Designing a minibinder against bacterial phosphoribosyl-AMP cyclohydrolase

The binder covers a patch of phosphoribosyl-AMP cyclohydrolase centred on an exposed helix, with the start of the target chain on one side and neighbouring strands on the other. Leucine, isoleucine and alanine side chains lie there among histidines and charged residues. The binder is a helical protein of 71 residues that meets this surface with its second and third helices.

Target sequence: MSDNWIENLKYDERGLIPAIAQDHQDGTILMMAWMNRHALELTIATGEVHYWSRSRQELWHKGATSGHIQKLKKLYYDCDRDVILVKIEQVGDIACHTGERSCFFKEVPLTK

Starting binder: GEIIRLLKRLLKRFERFLKRKDSSIGQMLYNIFKRHLKFAKENSGKPGFKEYEKRYRRAIKRGNKWLKENQ

Every structure and every change in binding described here is a computer prediction, not a measurement. Each round makes a mutation in the parent, meaning the best design so far, and the mutation is carried forward only if predicted binding improves.

1. What does H36Y do to the binder's second helix, where the histidine hydrogen bonds to target H38 and E41 and also rests against L42? Predicted affinity falls sharply. The variant has no reliable modelled position on the target, so its contacts are unknown. One possibility is that tyrosine gives up the histidine's hydrogen bonds while adding a hydroxyl that fits poorly here.

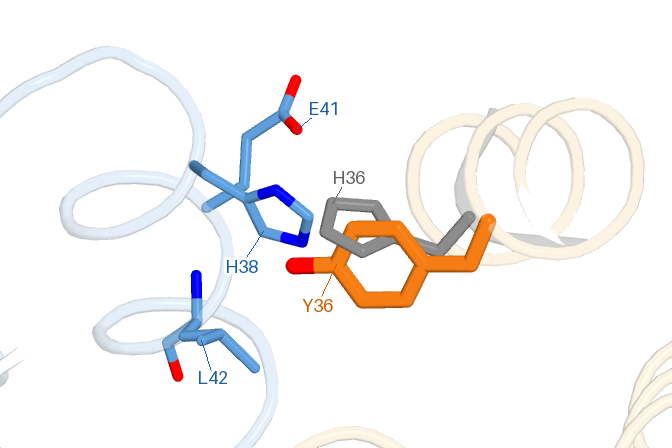
Binder mutation H36Y, with the old side chain in gray, the new one in orange, and target H38, E41 and L42 in blue. Here and below, any dashes link polar atoms that lie close in one sampled model; the text goes by what most predictions agree on, which may be fewer bonds.

2. Binder S24, also in the second helix, touches target M1, so how does S24T fare? It is expected to be a weaker binder, and its placement on the target is uncertain. Threonine keeps the hydroxyl but adds a methyl group close to the backbone, which may disturb the local geometry of the helix.

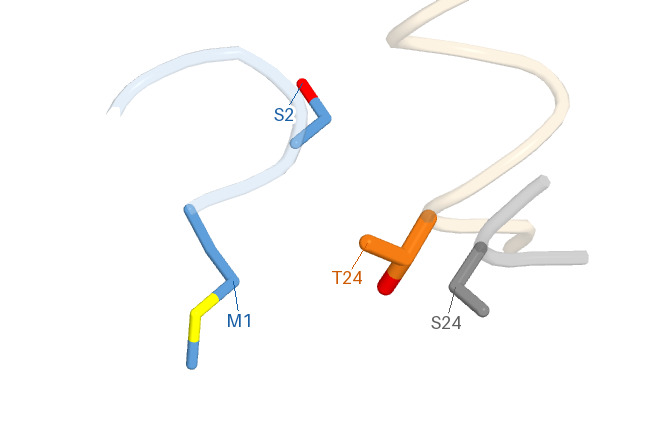
Binder mutation S24T beside target M1 and S2.

3. What follows from Y56N in the binder's third helix, where the tyrosine hydrogen bonds to target H38 and lies against L42? The result is a large predicted loss, with no dependable model of the complex. Asparagine can form hydrogen bonds too, but it is probably too short to reach target H38 or cover the leucine.

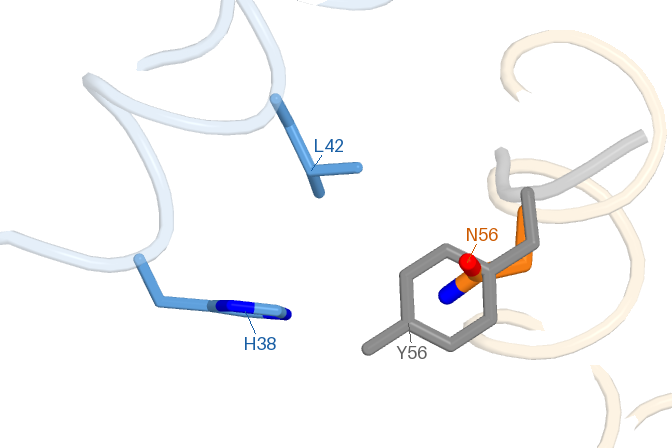
Binder mutation Y56N with target H38 and L42.

4. How does the binder respond to I32R, which replaces an isoleucine nestled against target E41 and I44? Predicted affinity drops steeply, and no clear binding arrangement emerges. Although arginine could in principle pair with the glutamate, this position seems to need a compact nonpolar group next to target I44.

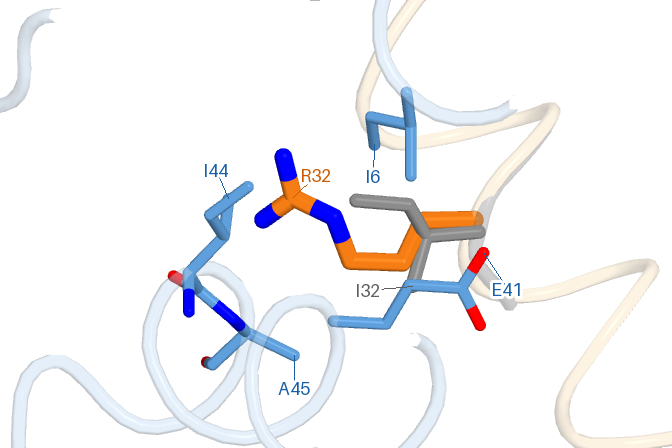
Binder mutation I32R, laid onto the parent's pose, with target I6, E41, I44 and A45.

5. The ring of binder F33 sits on target A45; what happens with F33L? The variant is expected to be a much weaker binder and cannot be placed with confidence. Leucine is still hydrophobic, so the loss may come from shape: it lacks the reach and flat face that the ring offers to a small alanine.

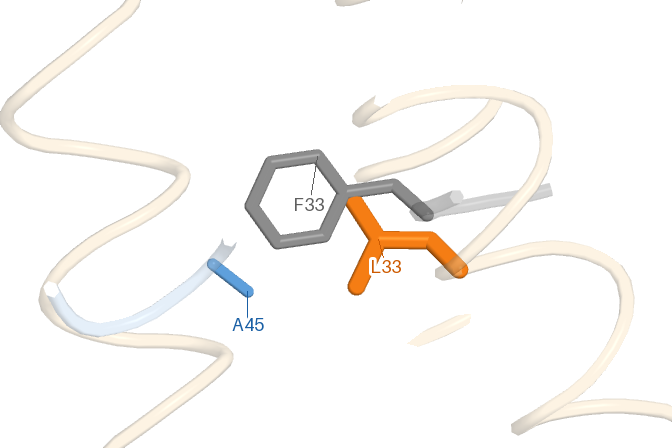
Binder mutation F33L next to target A45.

6. What is the effect of R58P, at a binder arginine that leans on target T46 and H61? There is a large predicted loss, and the bound position is unresolved. Proline lacks the backbone hydrogen bond donor that a helix relies on, so it probably distorts the third helix, whatever the value of the arginine itself.

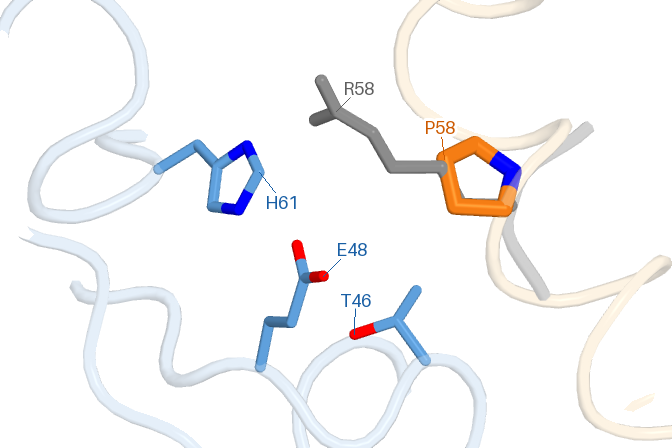
Binder mutation R58P, superimposed on the parent's pose, with target T46, E48 and H61.

7. Binder Y52 spans target H38, L42 and L59, so what does Y52N bring? Predicted affinity falls a long way, leaving no trustworthy picture of the new contacts. The tyrosine reaches across from the target's helix to a strand, and a small polar amide is unlikely to cover the same leucine surface.

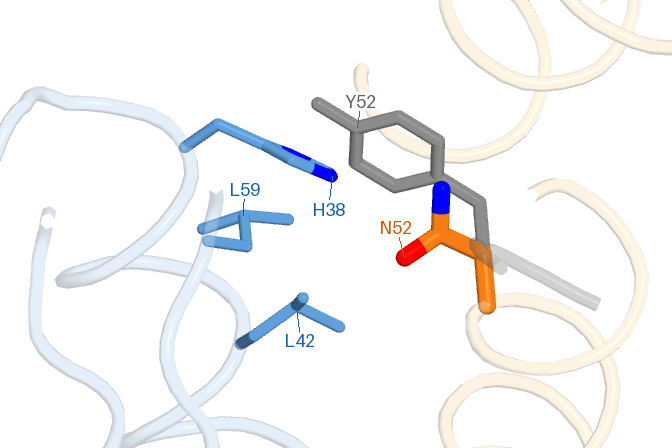
Binder mutation Y52N among target H38, L42 and L59.

8. What if I32F puts an aromatic ring where the binder's isoleucine meets target E41 and I44? A much weaker binder is expected, with no settled placement on the target. Hydrophobic character alone appears insufficient here, and the broad, rigid ring may not fit a space that suits a branched side chain.

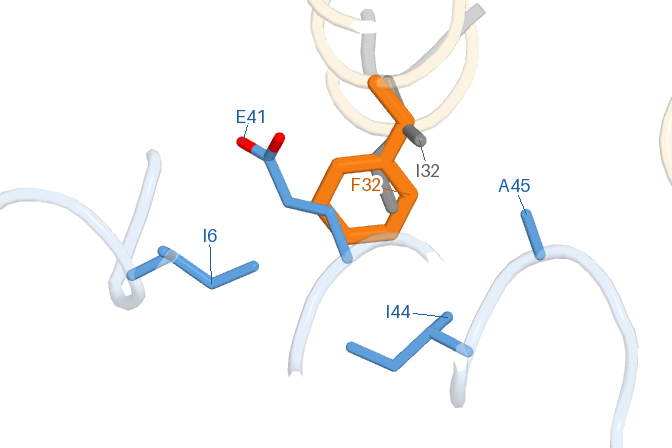
Binder mutation I32F with target I6, E41, I44 and A45.

9. How does R35Y turn out, given that the binder's arginine forms a salt bridge with target E41 but also lies against the positively charged R37? The predicted loss is large, and the modelled complex is unreliable. Tyrosine removes both the like-charge pairing and the salt bridge, which suggests that the attraction to target E41 outweighs any repulsion from R37.

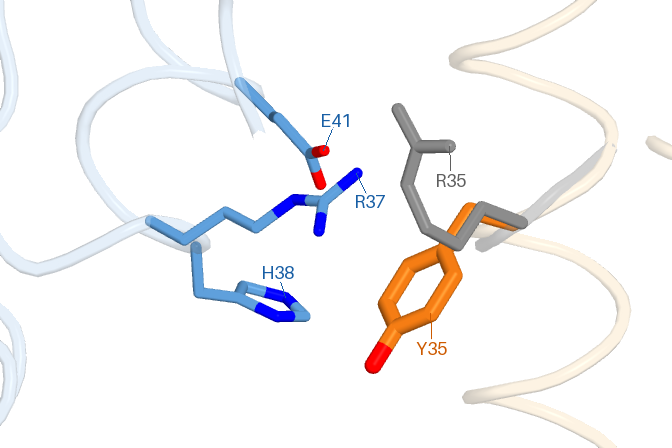
Binder mutation R35Y, laid onto the parent's pose, with target R37, H38 and E41.

10. What comes of I32Y, which exchanges the binder isoleucine beside target E41 and I44 for a ring bearing a hydroxyl? Predicted affinity falls heavily, and no convincing pose is found. Arginine, phenylalanine and tyrosine differ in chemistry but are all larger than isoleucine, so limited room is the simplest inference.

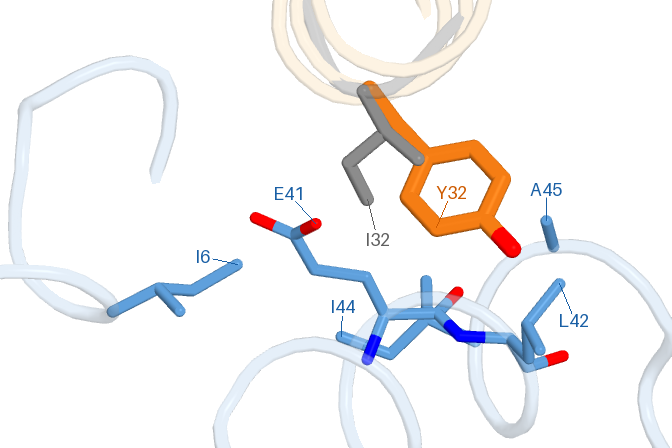
Binder mutation I32Y, overlaid on the parent's pose, with target I6, E41, L42, I44 and A45.

11. Binder G26 makes no lasting contact with the target; what does G26A change? The variant is expected to be a far weaker binder, and its position on the target is undetermined. The contacts do not explain this. Alanine usually favors a helix, but its methyl group might interfere with the binder's own packing.

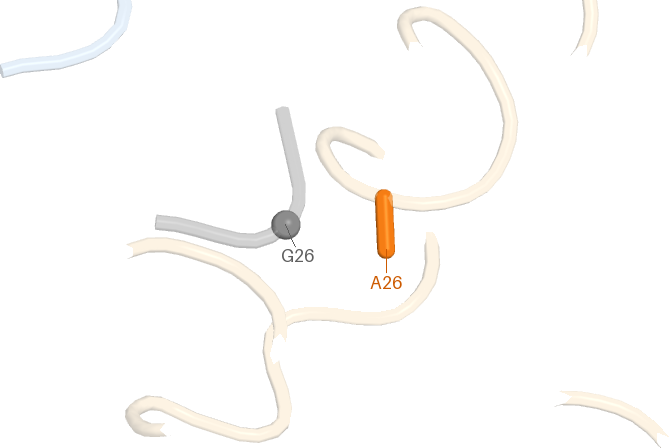
Binder mutation G26A, laid onto the parent's pose, with no target residue near enough to draw.

12. What happens with L29K, at a binder leucine that only grazes target I44? It brings a large predicted loss, without a credible bound arrangement. So light a contact hardly accounts for the result. The leucine may help hold the binder's helices together, or lysine's charge may be costly beside a nonpolar patch.

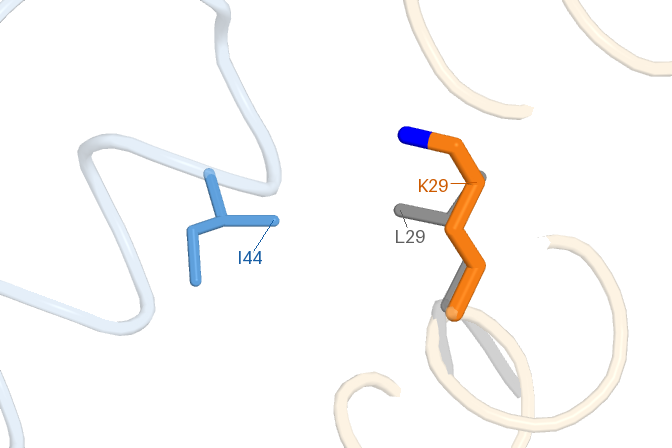
Binder mutation L29K, superimposed on the parent's pose, near target I44.

13. Where does Y52S lead, placing serine where the binder's tyrosine covers target H38, L42 and L59? Predicted affinity is far lower, and the new contacts cannot be read reliably. Like asparagine, serine is small and polar, so both results point to a need for the ring's broad surface. The starting design is still the parent.

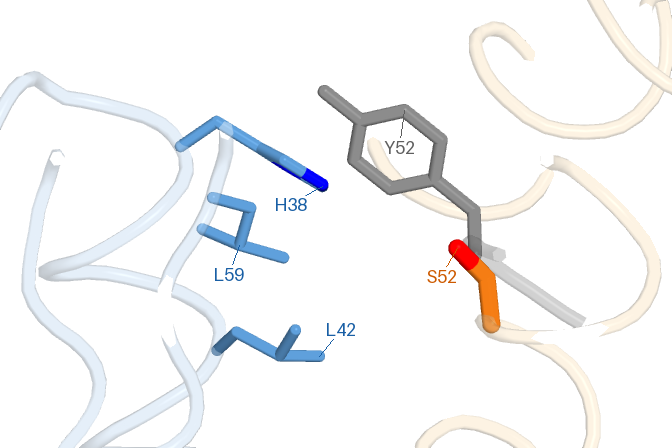
Binder mutation Y52S with target H38, L42 and L59.

14. What is the effect of R58M, at the binder arginine resting on target T46 and H61? Predicted affinity rises sharply, and this variant becomes the parent. Methionine touches the same target residues, which suggests that a flexible, uncharged chain suits this spot, provided it supports the helix as proline cannot. Elsewhere, binder M28 gains contact with target D3, binder R35 packs against target E41, and binder R62 hydrogen bonds to the backbone of target I44. Binder H36 loses its hydrogen bonds to target H38 and E41, along with its packing against H38. Some of the gain may therefore reflect a wider resettling of the interface.

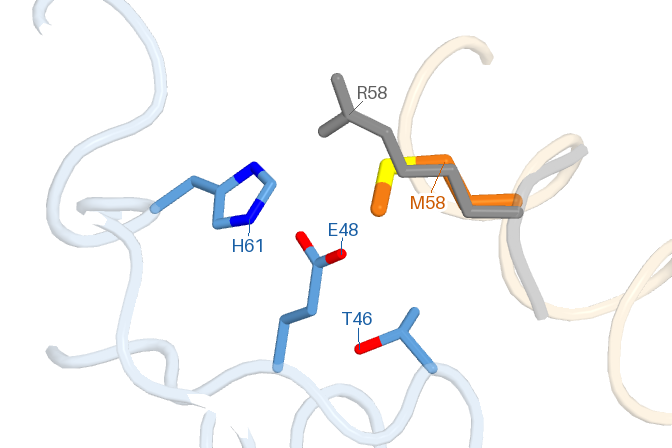
Binder mutation R58M with target T46, E48 and H61.

15. How does the new parent take S24A, which removes the hydroxyl from the binder serine touching target M1? It is expected to be a much weaker binder, so serine stays. Alanine still touches target M1, and binder H36 gains packing against target H38 and E41 and a hydrogen bond to E41, so the contacts offer no clear explanation. Since threonine also gives a predicted loss, serine's combination of small size and a hydroxyl may help shape this part of the helix.

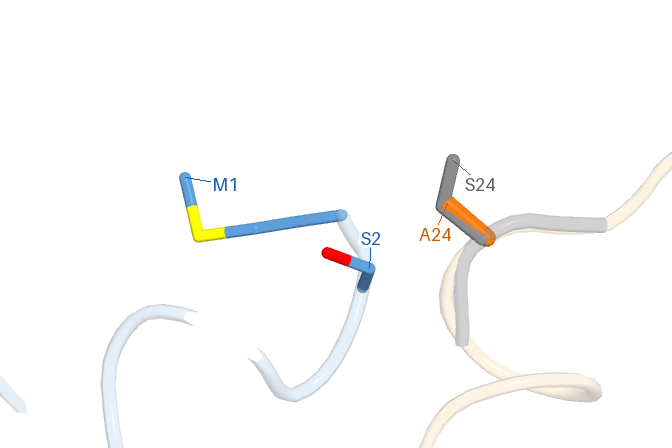
Binder mutation S24A beside target M1 and S2.

16. Binder A59 faces target A45 at close range; what does A59M do there? Predicted affinity falls steeply, and the binder has no well-defined place on the target. Opposed alanines let helices approach closely, and a long methionine probably forces them apart. The parent keeps its alanine.

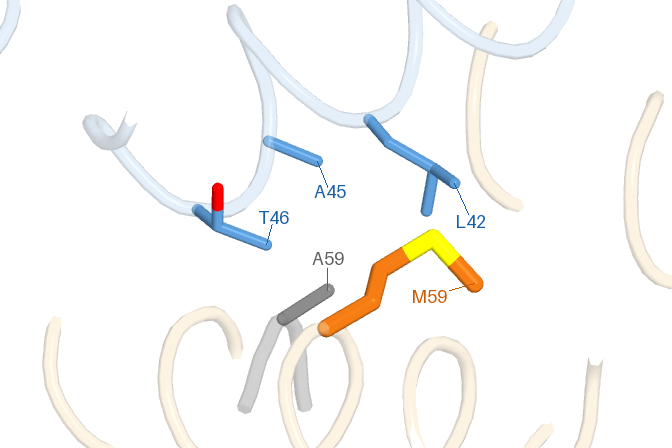
Binder mutation A59M with target L42, A45 and T46.

17. What follows from N31E, where the binder's asparagine touches target D3 and hydrogen bonds to it? The result is a predicted gain, and N31E joins R58M in the parent. The glutamate has no persistent target contact, and target D3 also loses its contact with binder M28 and its salt bridge with binder R35. Instead, binder M28 meets target W5, binder I32 meets target I6, and binder H36 meets target L42. The new negative charge may push target D3 away, letting nearby hydrophobic residues settle against the binder.

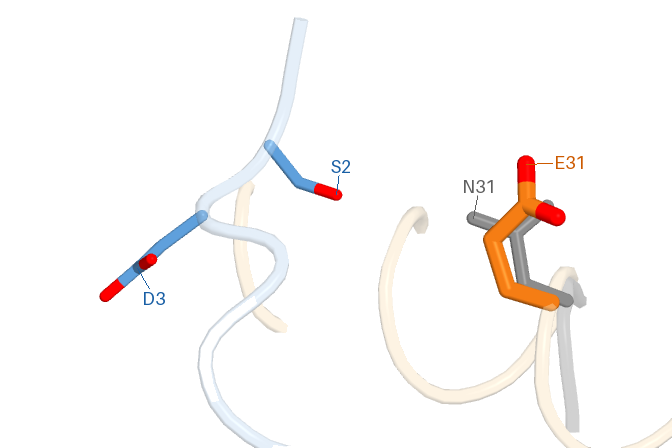
Binder mutation N31E near target S2 and D3.

18. What does H36F do, now that the binder's histidine rests only on target L42? The variant is expected to be a stronger binder, and the mutation is kept. Phenylalanine lies against target H38, E41, L42 and A45, while binder F33 gives up its contact with A45. The nonpolar ring probably fills this space better than a histidine that no longer hydrogen bonds to the target. The contrast with H36Y could reflect tyrosine's hydroxyl, but that mutation is made in a different parent, so the comparison does not isolate the cause.

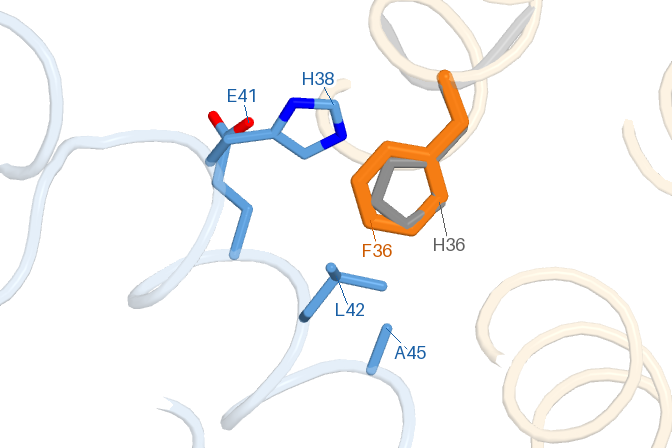
Binder mutation H36F with target H38, E41, L42 and A45.

The best design overall carries N31E/H36F/R58M. It is expected to be a much stronger binder than the starting design, and its interface is modelled with confidence.

Final binder: GEIIRLLKRLLKRFERFLKRKDSSIGQMLYEIFKRFLKFAKENSGKPGFKEYEKRYRMAIKRGNKWLKENQ

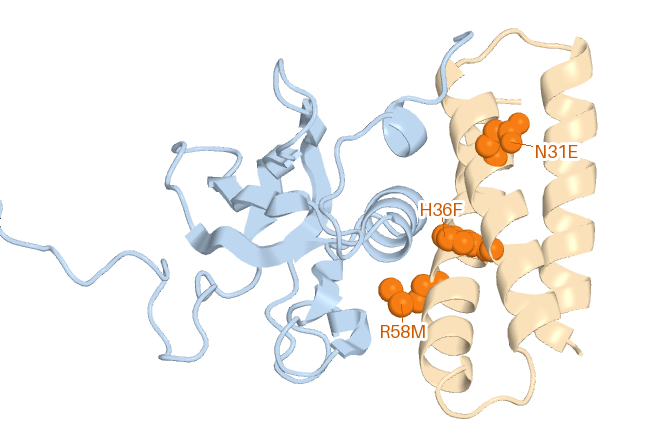
The whole final complex, with the target in pale blue, the binder in pale orange and the side chains that differ from the start as orange spheres.

What does this target want from a binder? The predictions favor close, largely nonpolar packing along the target helix from H38 to T46. On the binder's second helix, that means a compact isoleucine at 32 against target I6 and I44, phenylalanine at 36 over target L42 and A45, and arginine at 35 paired with target E41. Glutamate at binder position 31 appears to help indirectly, as binder M28 comes to lie against target W5.

On the third helix, the predictions favor tyrosines at 52 and 56, which together cover target H38, L42 and L59, methionine at 58 against target T46 and H61, and a small alanine at 59 opposite target A45. Binder F39, R55 and R62 also touch the target, though like M28 they are not tested by mutation.

The predictions disfavor bulkier residues at binder positions 32 and 59, small polar replacements for the tyrosines, tyrosine at 35 and, at least in the starting design, at 36, and proline within the third helix. They also favor keeping binder S24, G26, L29 and F33, where changes bring predicted losses even though these residues have no steady target contact in the final complex.